# Fitting a helical minibinder to a BLUF domain

The site on this BLUF domain-containing protein from Algimonas arctica poses a mixed chemical problem. Nonpolar side chains from its helices and β-strands lie among histidines, a serine and exposed backbone, with charged residues around the rim. A binder has to cover the greasy surface without stranding polar groups away from water.

Target sequence: MQYIYSSICTDKMTGDKGVLISIKSVEICERLGLTGRVFSNRTHTFAITEGPEMLVQHYYNAVKADPLVETMVLHGQRTIAAREFDDYSVWLDINHPFDPHPQVHPMTAGSLARAMPDVPSVRLRVMVDAFFDAGRLVAQARR

Starting binder, 63 residues with two helices: RLIRKLILLAYHFLTKLFDALEKLPDDDGPAFEAAYEKEAKKFEKMVKEVIEEEEEEEEEEEQ

Predicted complex (target, then binder):
């Protein structure tokens, strides 16, 4: 099972809290055997989570219940024959450096290519590209 | 408030795009790109309309 979802964080979210939550999320997902990617900043996230349906649903509901999550939208879910990601990692765009972690990375130039499979499915590529394109349009509207 | 409206509009676009892609054969790259372009044009139009409404409200408040 694969879930694709986004969320908006409350005003209480900080960059340092985001790093700590990301490390905890990696630990939980590794224990549950869940794979995928999270792309996040201080305001909102975009996540792809894969694994056994009941475990993916359990993790999704735990994230939804987090007090730092204000709004959450499930874009969709699909049954997959094989995992598209081989591990679970988080990629953060938070305008300051943080201590290295094997599975929590800063968003830098080339980060998207490193976060994606070598040969991504067309569906995966289109959805991820759409997320970042929408983010750029929203950012341009702020200026 | 504007930023949250635009983010929620982006989430609506992503959900509509996901639904459109689910109706297509897997690995039909050209069809996926066409669905993306169609939904993206709708999203861009809605973003422009929301921004124009915000600008009109600001002009009215300046009177």
């Amino acid at each position: 099972m694969q879930y694709i979802y986004s969320s908006i964080c409350t005003d209480k979210m900080t960059g340092d809290k985001g790093v700590l939550i990301s490390i905890k999320s990696v630990e939980i997902c590794e224990r549950l055997g869940l794979t995928g990617r999270v792309f996040s900043n201080r305001t909102h996230t975009f996540a792809i989570t894969e694994g056994p349906e009941m475990l993916v649903q359990h993790y999704y509901n735990a994230v939804k219940a987090d007090p730092l999550v204000e709004t959450m939208v499930l874009h969709g879910q699909r049954t997959i024959a094989a995992r598209e990601f081989d591990d679970y990692s988080v990629w953060l765009d938070i305008n300051h450096p943080f201590d290295p972690h094997p599975q929590v990375h800063p968003m830098t130039a080339g980060s998207l290519a490193r976060a994606m499979p070598d040969v991504p499915s067309v569906r995966l590529r289109v959805m991820v590209d759409a997320f970042f394109d929408a983010g750029r349009l929203v950012a341009q509207a702020r200026r | 408030r504007l930023i949250r409206k635009l983010i929620l509009l982006a989430y609506h676009f992503l959900t509509k795009l996901f639904d459109a892609l689910e109706k297509l054969p897997d690995d039909d790259g050209p069809a996926f790109e066409a669905a993306y372009e169609k939904e993206a044009k709708k999203f861009e139009k809605m973003v422009k309309e929301v921004i124009e409404e915000e600008e009109e409200e600001e002009e009215e408040e300046e009177q």

Every structure and every shift in binding described here comes from computation, with nothing measured. Each variant applies several edits to the running best and is compared with it.

## Variant 1

L6V, Y11H, E22D and Y36R leave predicted binding about the same, so the starting design remains the running best. On the binder's first helix, His11 hydrogen-bonds to target Ser6 in place of the tyrosine's bonds, Val6 adds target Ala141, and the shorter Asp22 loses the salt bridge to target Arg123. On the second helix, Arg36 pairs with target Asp129 and Asp133. Gains and losses may cancel.

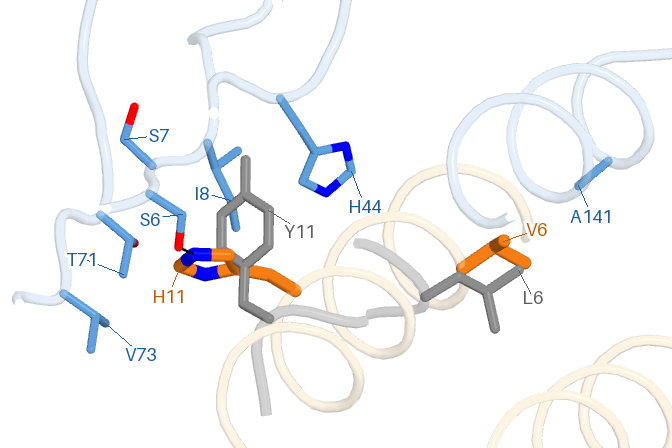
Y11H and L6V near target Ser6, Ile8, His44 and Ala141, with old side chains gray, new ones orange and target residues blue. The close-ups each come from a single predicted structure, whose polar contacts are dashed; the description keeps to bonds found in a majority of the models.

## Variant 2

With R4K, L17D and F43W, predicted binding is far weaker. The model cannot place the binder reliably, so only the old contacts offer clues. Lysine keeps the charge that paired with target Glu70, but Asp17 puts a carboxylate where leucine lay against target Met127. Trp43 also needs more room than the phenylalanine beside target Ala134 and Leu137.

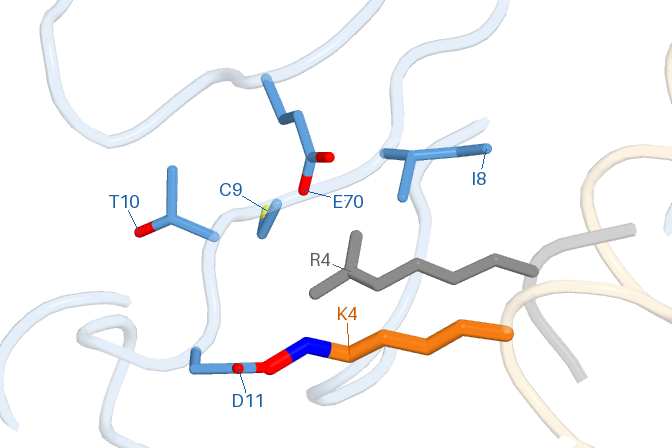
R4K with target Ile8, Cys9, Thr10, Asp11 and Glu70.

## Variant 3

The combination of R4K, F18I, Y36F and V47A underperforms in silico. Lys4 retains the salt bridge to target Glu70, while the other edits each give something up. Ile18 no longer covers target Gly76, Gln77 and Arg78, Phe36 lacks the hydroxyl that bonded to target Asp133, and Ala47 falls short of target Leu137. Thinner packing is a plausible cause.

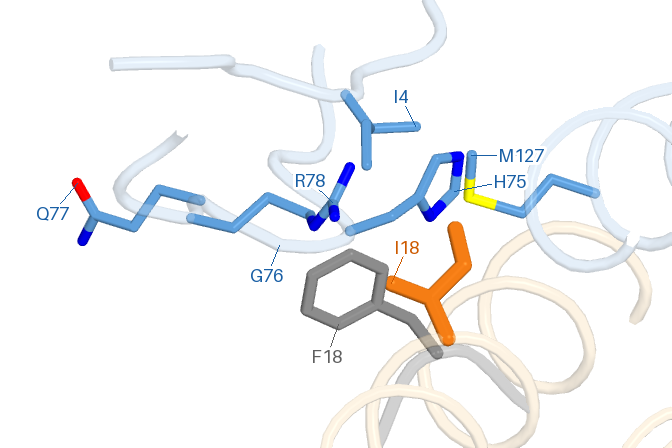
F18I with target Ile4, His75, Gly76, Gln77, Arg78 and Met127.

## Variant 4

L14V, F18Y and L24A give a design predicted to bind more weakly. Binder Leu14 sits between the target's sheet and helix, touching Phe46, His75, Met127, Ala130 and Phe131. Valine keeps only His75 and Phe131, probably underfilling the pocket. Tyr18 gains a hydrogen bond to the backbone of target Gln77 but leaves Ile4 and Arg78. The binder's loop residue Leu24 had little contact to lose.

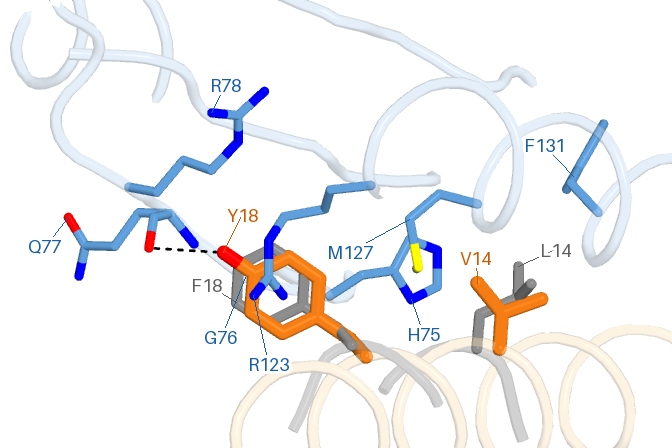
F18Y and L14V with target His75, Gln77, Met127 and Phe131.

## Variant 5

Predicted binding is much weaker with I7F, F13E and L14F, and no dependable complex emerges. Glu13 brings charge to where the binder's ring covered target Ala130 and Ala134, small nonpolar residues that offer it no partner. The new rings, at position 7 by target Ile8 and at 14 in the pocket, could also disturb packing, but their effects cannot be separated.

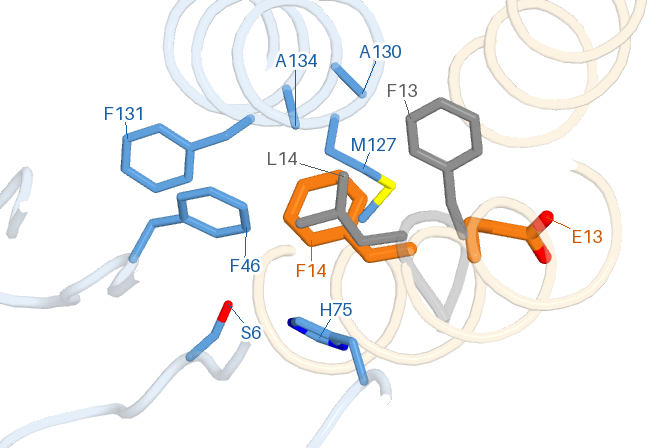
L14F and F13E with target Phe46, Ala130, Phe131 and Ala134.

## Variant 6

L6R, Y11F, L14Q and I51A underperform by a wide margin in silico. The binding geometry is uncertain, leaving only inference. Gln14 places an amide in a largely hydrophobic pocket, Arg6 puts charge by target Val138, and Ala51 shortens the side chain that reached target Ala141. Phe11 also removes a hydroxyl from beside the target's strands.

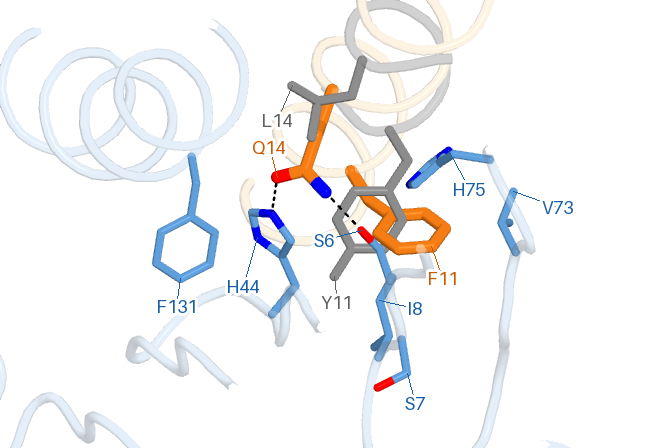
Y11F and L14Q with target Ser6, Ile8, His44, His75 and Phe131.

## Variant 7

With L17I, E22L, E44Q and V47I, the binder is predicted to bind more weakly. Ile17 loses target Met127 and only grazes Ala130, suggesting that branching close to the backbone fits poorly here. Leu22 trades the salt bridge to target Arg123 for contact with Ile4 and His75. On the binder's second helix, Ile47 still meets target Leu137, but Gln44 does not.

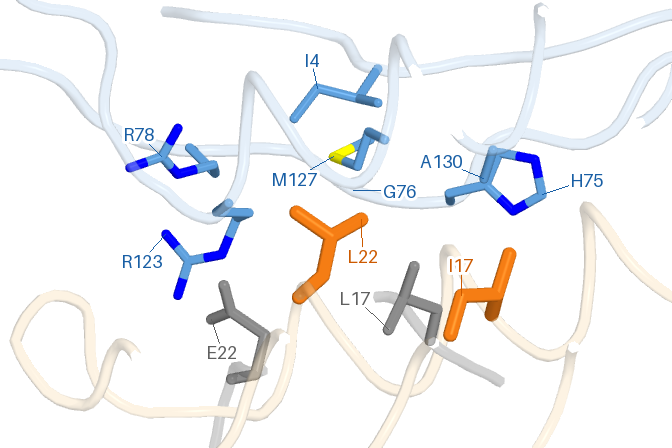
E22L and L17I with target Ile4, His75, Arg123, Met127 and Ala130.

## Variant 8

I3L, F13L and F18E make predicted binding weaker. Binder Leu3 keeps its contact with target Arg142, whereas Leu13 gives up most of the ring's coverage of target Ala130 and Ala134. Glu18 takes over the salt bridge to target Arg123 from binder Glu22 and loses target Ile4, Gln77 and Arg78. The bridge merely moves while the packing shrinks.

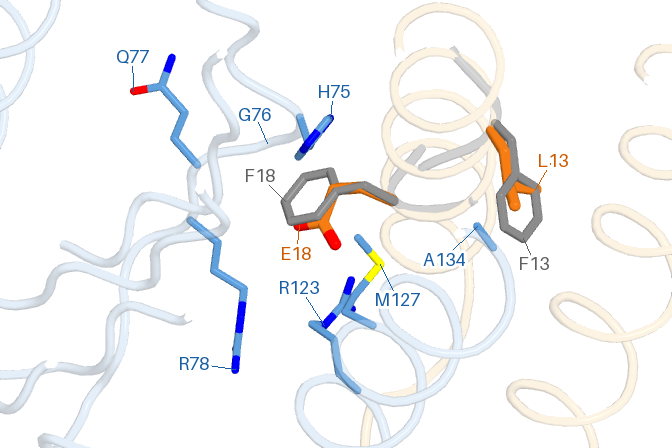
F18E and F13L with target His75, Arg123, Met127 and Ala134.

## Variant 9

Y11H, L14Q and D19Q together underperform in silico. His11 again bonds to target Ser6, and position 19 is marginal before and after. Of the leucine's pocket contacts, Gln14 retains only target Phe131. Since His11 appeared in variant 1 without a net penalty, poor filling at position 14 is the likelier explanation.

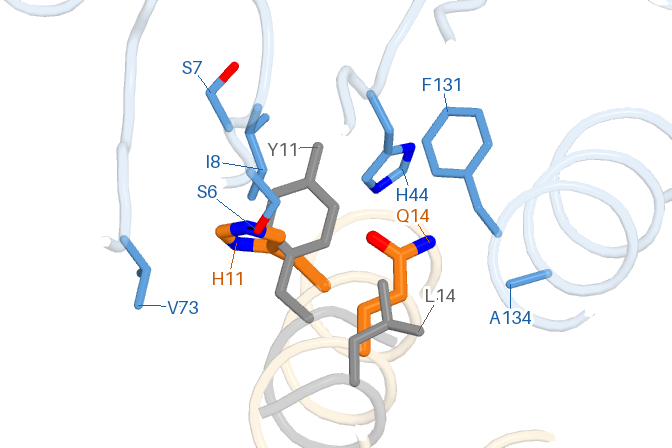
Y11H and L14Q with target Ser6, Ile8, His44 and Phe131.

## Variant 10

Predicted binding holds roughly steady with L6F, T15V and F43E, and the running best stays. Phe6 shifts from target Val138 to Ala141. Val15 still rests on target His75 but cannot hydrogen-bond to it, and Glu43 loses target Ala134 and only brushes Leu137. Binder Ile7 picks up target Val138 and a backbone bond to His44, which may compensate.

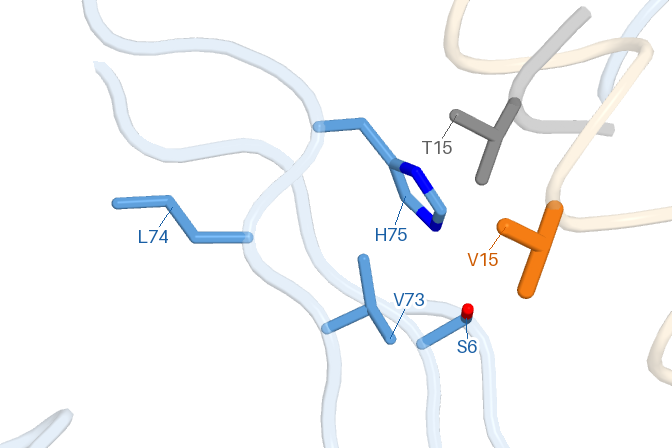
T15V with target Ser6, Val73, Leu74 and His75.

## Variant 11

F32A, E44D and I51E, all on the second helix, yield weaker predicted binding. Binder Phe32 covered target Val122 and Arg123 at one end of the site, and a methyl group cannot replace that surface. Toward the other end, Asp44 hardly reaches target Leu137, and Glu51 sets a charge against target Ala141. New contacts from the binder's loop to target Arg123 apparently fail to make up the difference.

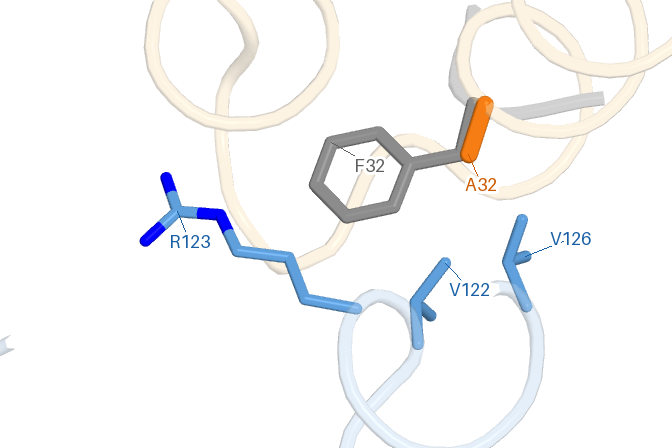
F32A with target Val122, Arg123 and Val126.

## Variant 12

I7A, Y11F, F18E and Y36N perform about as well as the running best in silico and are not carried forward. Ala7 still touches target Ile8, and Phe11 stays on the strands without the tyrosine's hydrogen bonds, hinting that these are dispensable. Glu18 again pairs with target Arg123, while Asn36 keeps only target Val126. The contacts do not explain why so much trimming is tolerated.

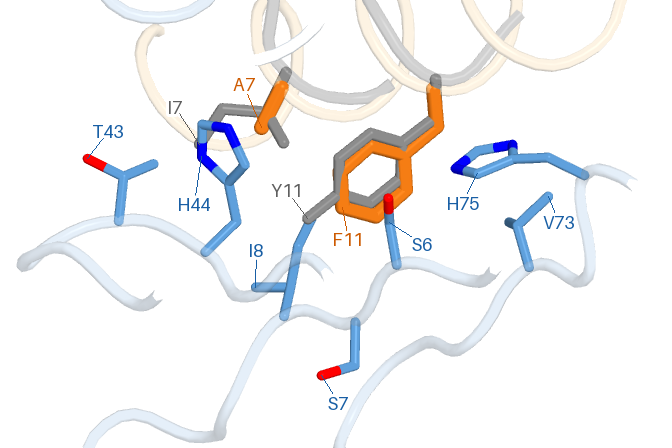
Y11F and I7A with target Ser6, Ile8, His44, Val73 and His75.

## Variant 13

The design carrying L8S, L21Y and E22L is predicted to bind more weakly. Ser8 nearly lets go of target Ile8, and Leu22 exchanges its predecessor's salt bridge for target Arg78 and Met127. Tyr21 keeps the leucine's contacts, but binder Leu14 and Leu17 both lose target Met127. The new side chains may be displacing their neighbors from that methionine.

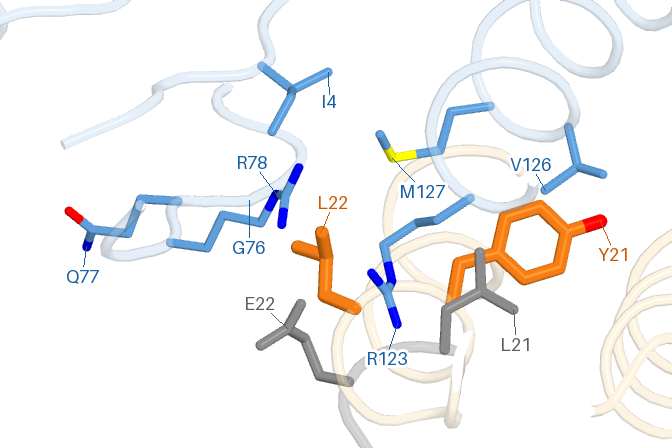
L21Y and E22L with target Arg78, Arg123, Val126 and Met127.

## Variant 14

With L14Y, E22Q and A40Y, predicted binding is stronger, and this becomes the running best. Tyr14 keeps most of the leucine's pocket contacts, swaps target Met127 for Ala134, and hydrogen-bonds to target His44, a bond that binder Tyr11 gives up. A ring tipped with a hydroxyl seems well suited to a greasy pocket with a histidine in its wall.

Binder Tyr40 reaches target Asp133 where alanine made no lasting contact, and Gln22 drops the salt bridge to target Arg123. Either new tyrosine could contribute to the gain.

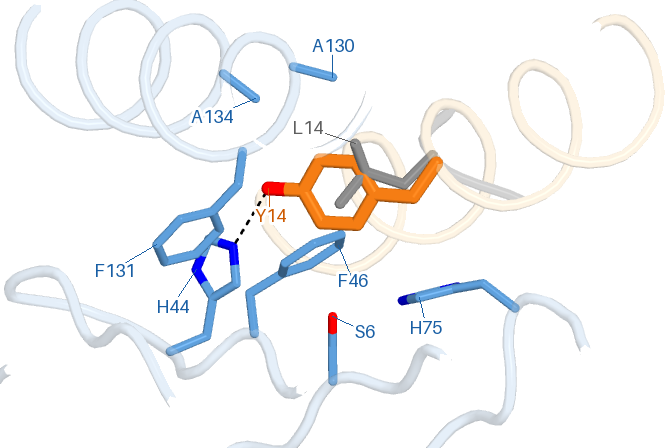
L14Y with target His44, Phe46, His75, Ala130, Phe131 and Ala134.

## Variant 15

I3L, Y11I and T15S outperform the running best in silico and are all carried forward. Ile11 sheds the tyrosine's hydrogen bonds to the target backbone and sits compactly on target Ser6, Ile8 and Val73. Binder Tyr14 now also leans on target His44, perhaps using the vacated space.

Ser15 keeps the hydrogen bond to target His75 and adds a backbone-mediated one. Leu3 holds target Thr43 and Arg142 but loses Val138. A better joint fit at positions 11, 14 and 15 is plausible, though no edit is isolated.

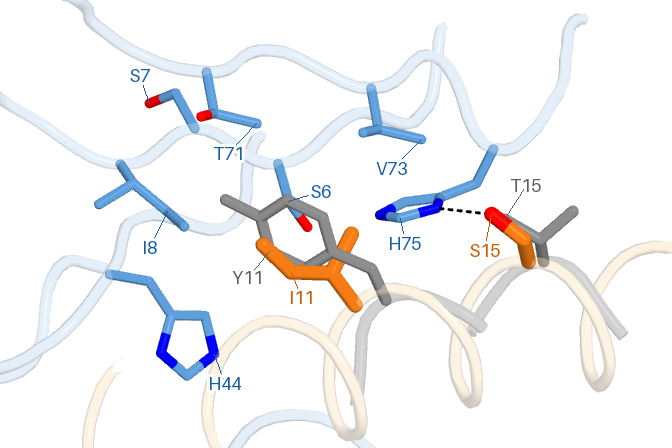
Y11I and T15S with target Ser6, Ile8, His44, Val73 and His75.

## Variant 16

L21F, Y36V and V47K give a design predicted to bind far more weakly, with no trustworthy placement on the target. Phe21 adds bulk where leucine met target Val126 and Met127. Val36 cannot hydrogen-bond to target Asp133, and Lys47 brings charge to the contact with target Leu137. Any of these might also upset the packing between the binder's own helices.

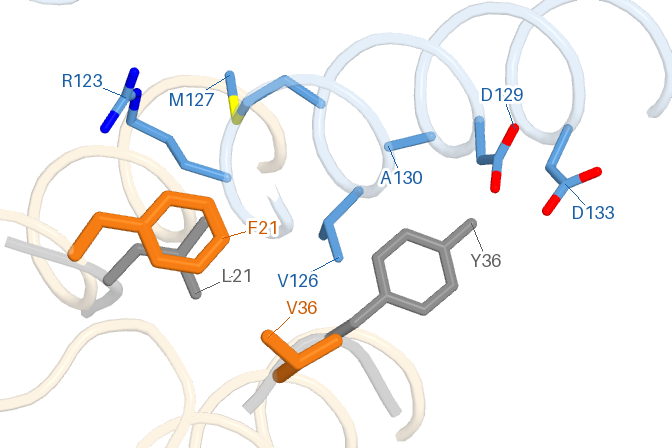
L21F and Y36V with target Val126, Met127, Ala130 and Asp133.

## Variant 17

After I7V, E33Q, E57K and E60K, the binder is predicted to bind more tightly and becomes the running best. The contacts do not explain this. Val7 touches target Ile8, Thr43 and His44 just as isoleucine did, Gln33 loses the salt bridge to target Arg125, and neither lysine makes lasting contact. One possibility is that the lysines ease repulsion along the binder's glutamate-rich tail and steady its helix.

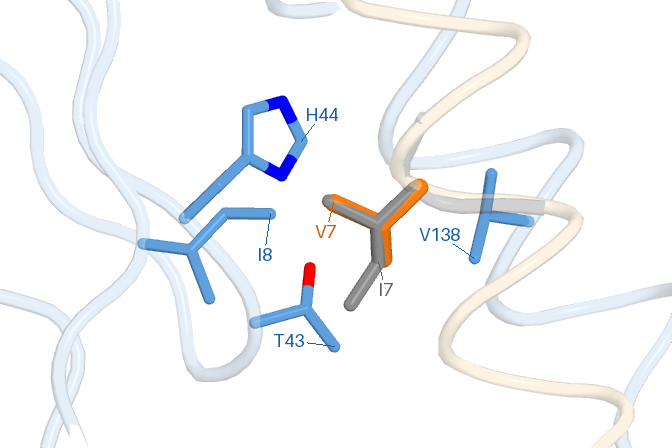
I7V with target Ile8, Thr43, His44 and Val138.

## Variant 18

S15A, F32Y, Y36F and F43A make predicted binding much weaker, and the model settles on no reliable arrangement. Ala15 and Phe36 remove the hydroxyls beside target His75 and Asp133, Ala43 removes the ring against target Ala134 and Leu137, and Tyr32 adds a hydroxyl near target Val122. Variants 10 and 12 tolerated other losses at positions 15, 36 and 43, so the damage may be cumulative.

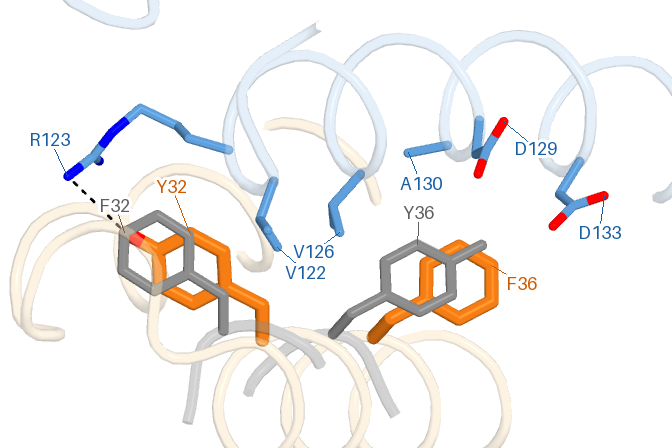
Y36F and F32Y with target Val122, Arg123, Val126, Ala130 and Asp133.

## Variant 19

A10M, F18L, Y36H and Y40E underperform in silico. Met10 gains packing against target His44, Ala134 and Val138, while Leu18 trades target Gly76 for Arg123. His36 loses target Ala130 and the bond to Asp133. Glu40 leaves that aspartate for target Leu137, as like charges might be expected to do. Uncovering this stretch of target helix may outweigh what the methionine adds.

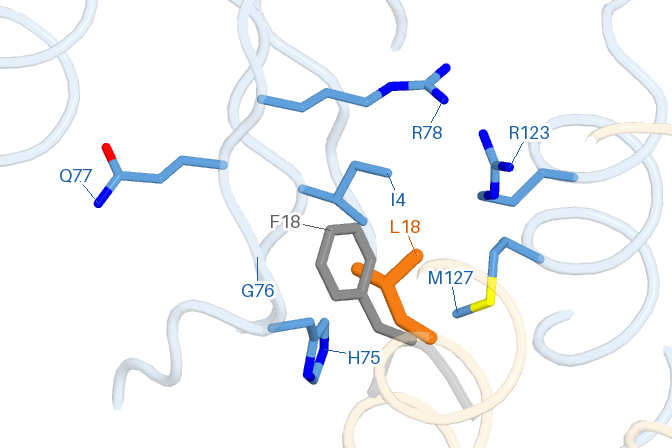
F18L with target Ile4, His75, Gly76, Arg123 and Met127.

## The overall best design

Variant 17 is the overall best, with a confidently modelled interface and far stronger predicted binding than the start. It carries I3L, I7V, Y11I, L14Y, T15S, E22Q, E33Q, A40Y, E57K and E60K.

Final sequence: RLLRKLVLLAIHFYSKLFDALQKLPDDDGPAFQAAYEKEYKKFEKMVKEVIEEEEEKEEKEEQ

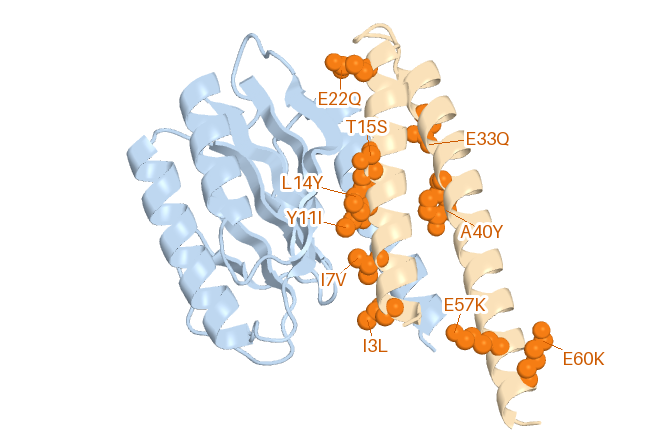
The whole final complex, with the target pale blue, the binder pale orange and side chains that differ from the start shown as orange spheres.

## What this target wants from a binder

Because the edits came in groups, these preferences are inferences. At the center, the predictions favor tyrosine at binder position 14, filling the pocket by target Phe46 and Phe131 and bonding to His44. Beside it they favor compact aliphatic residues at 7 and 11, over target Ile8 and Val73, and serine at 15 for target His75.

Around that center, the favored design keeps leucines at 17 and 21 on target Val126 and Met127. It has phenylalanines at 13 against target Ala130 and Ala134, at 18 across Ile4 and His75, and at 32 on Val122. Tyrosines at 36 and 40 flank target Asp133, and nonpolar residues at 43, 47 and 51 cover Leu137 and Ala141, although 36 and 43 tolerate polar replacements in some combinations.

Rim salt bridges look more negotiable. Binder Arg4 and Asp26 still pair with target Glu70 and Arg123, but those from positions 22 and 33 vanish as predicted binding improves. The predictions weigh against valine or glutamine at 14, charge at 13, 17 or 47, and stripping several aromatic contacts from the second helix at once.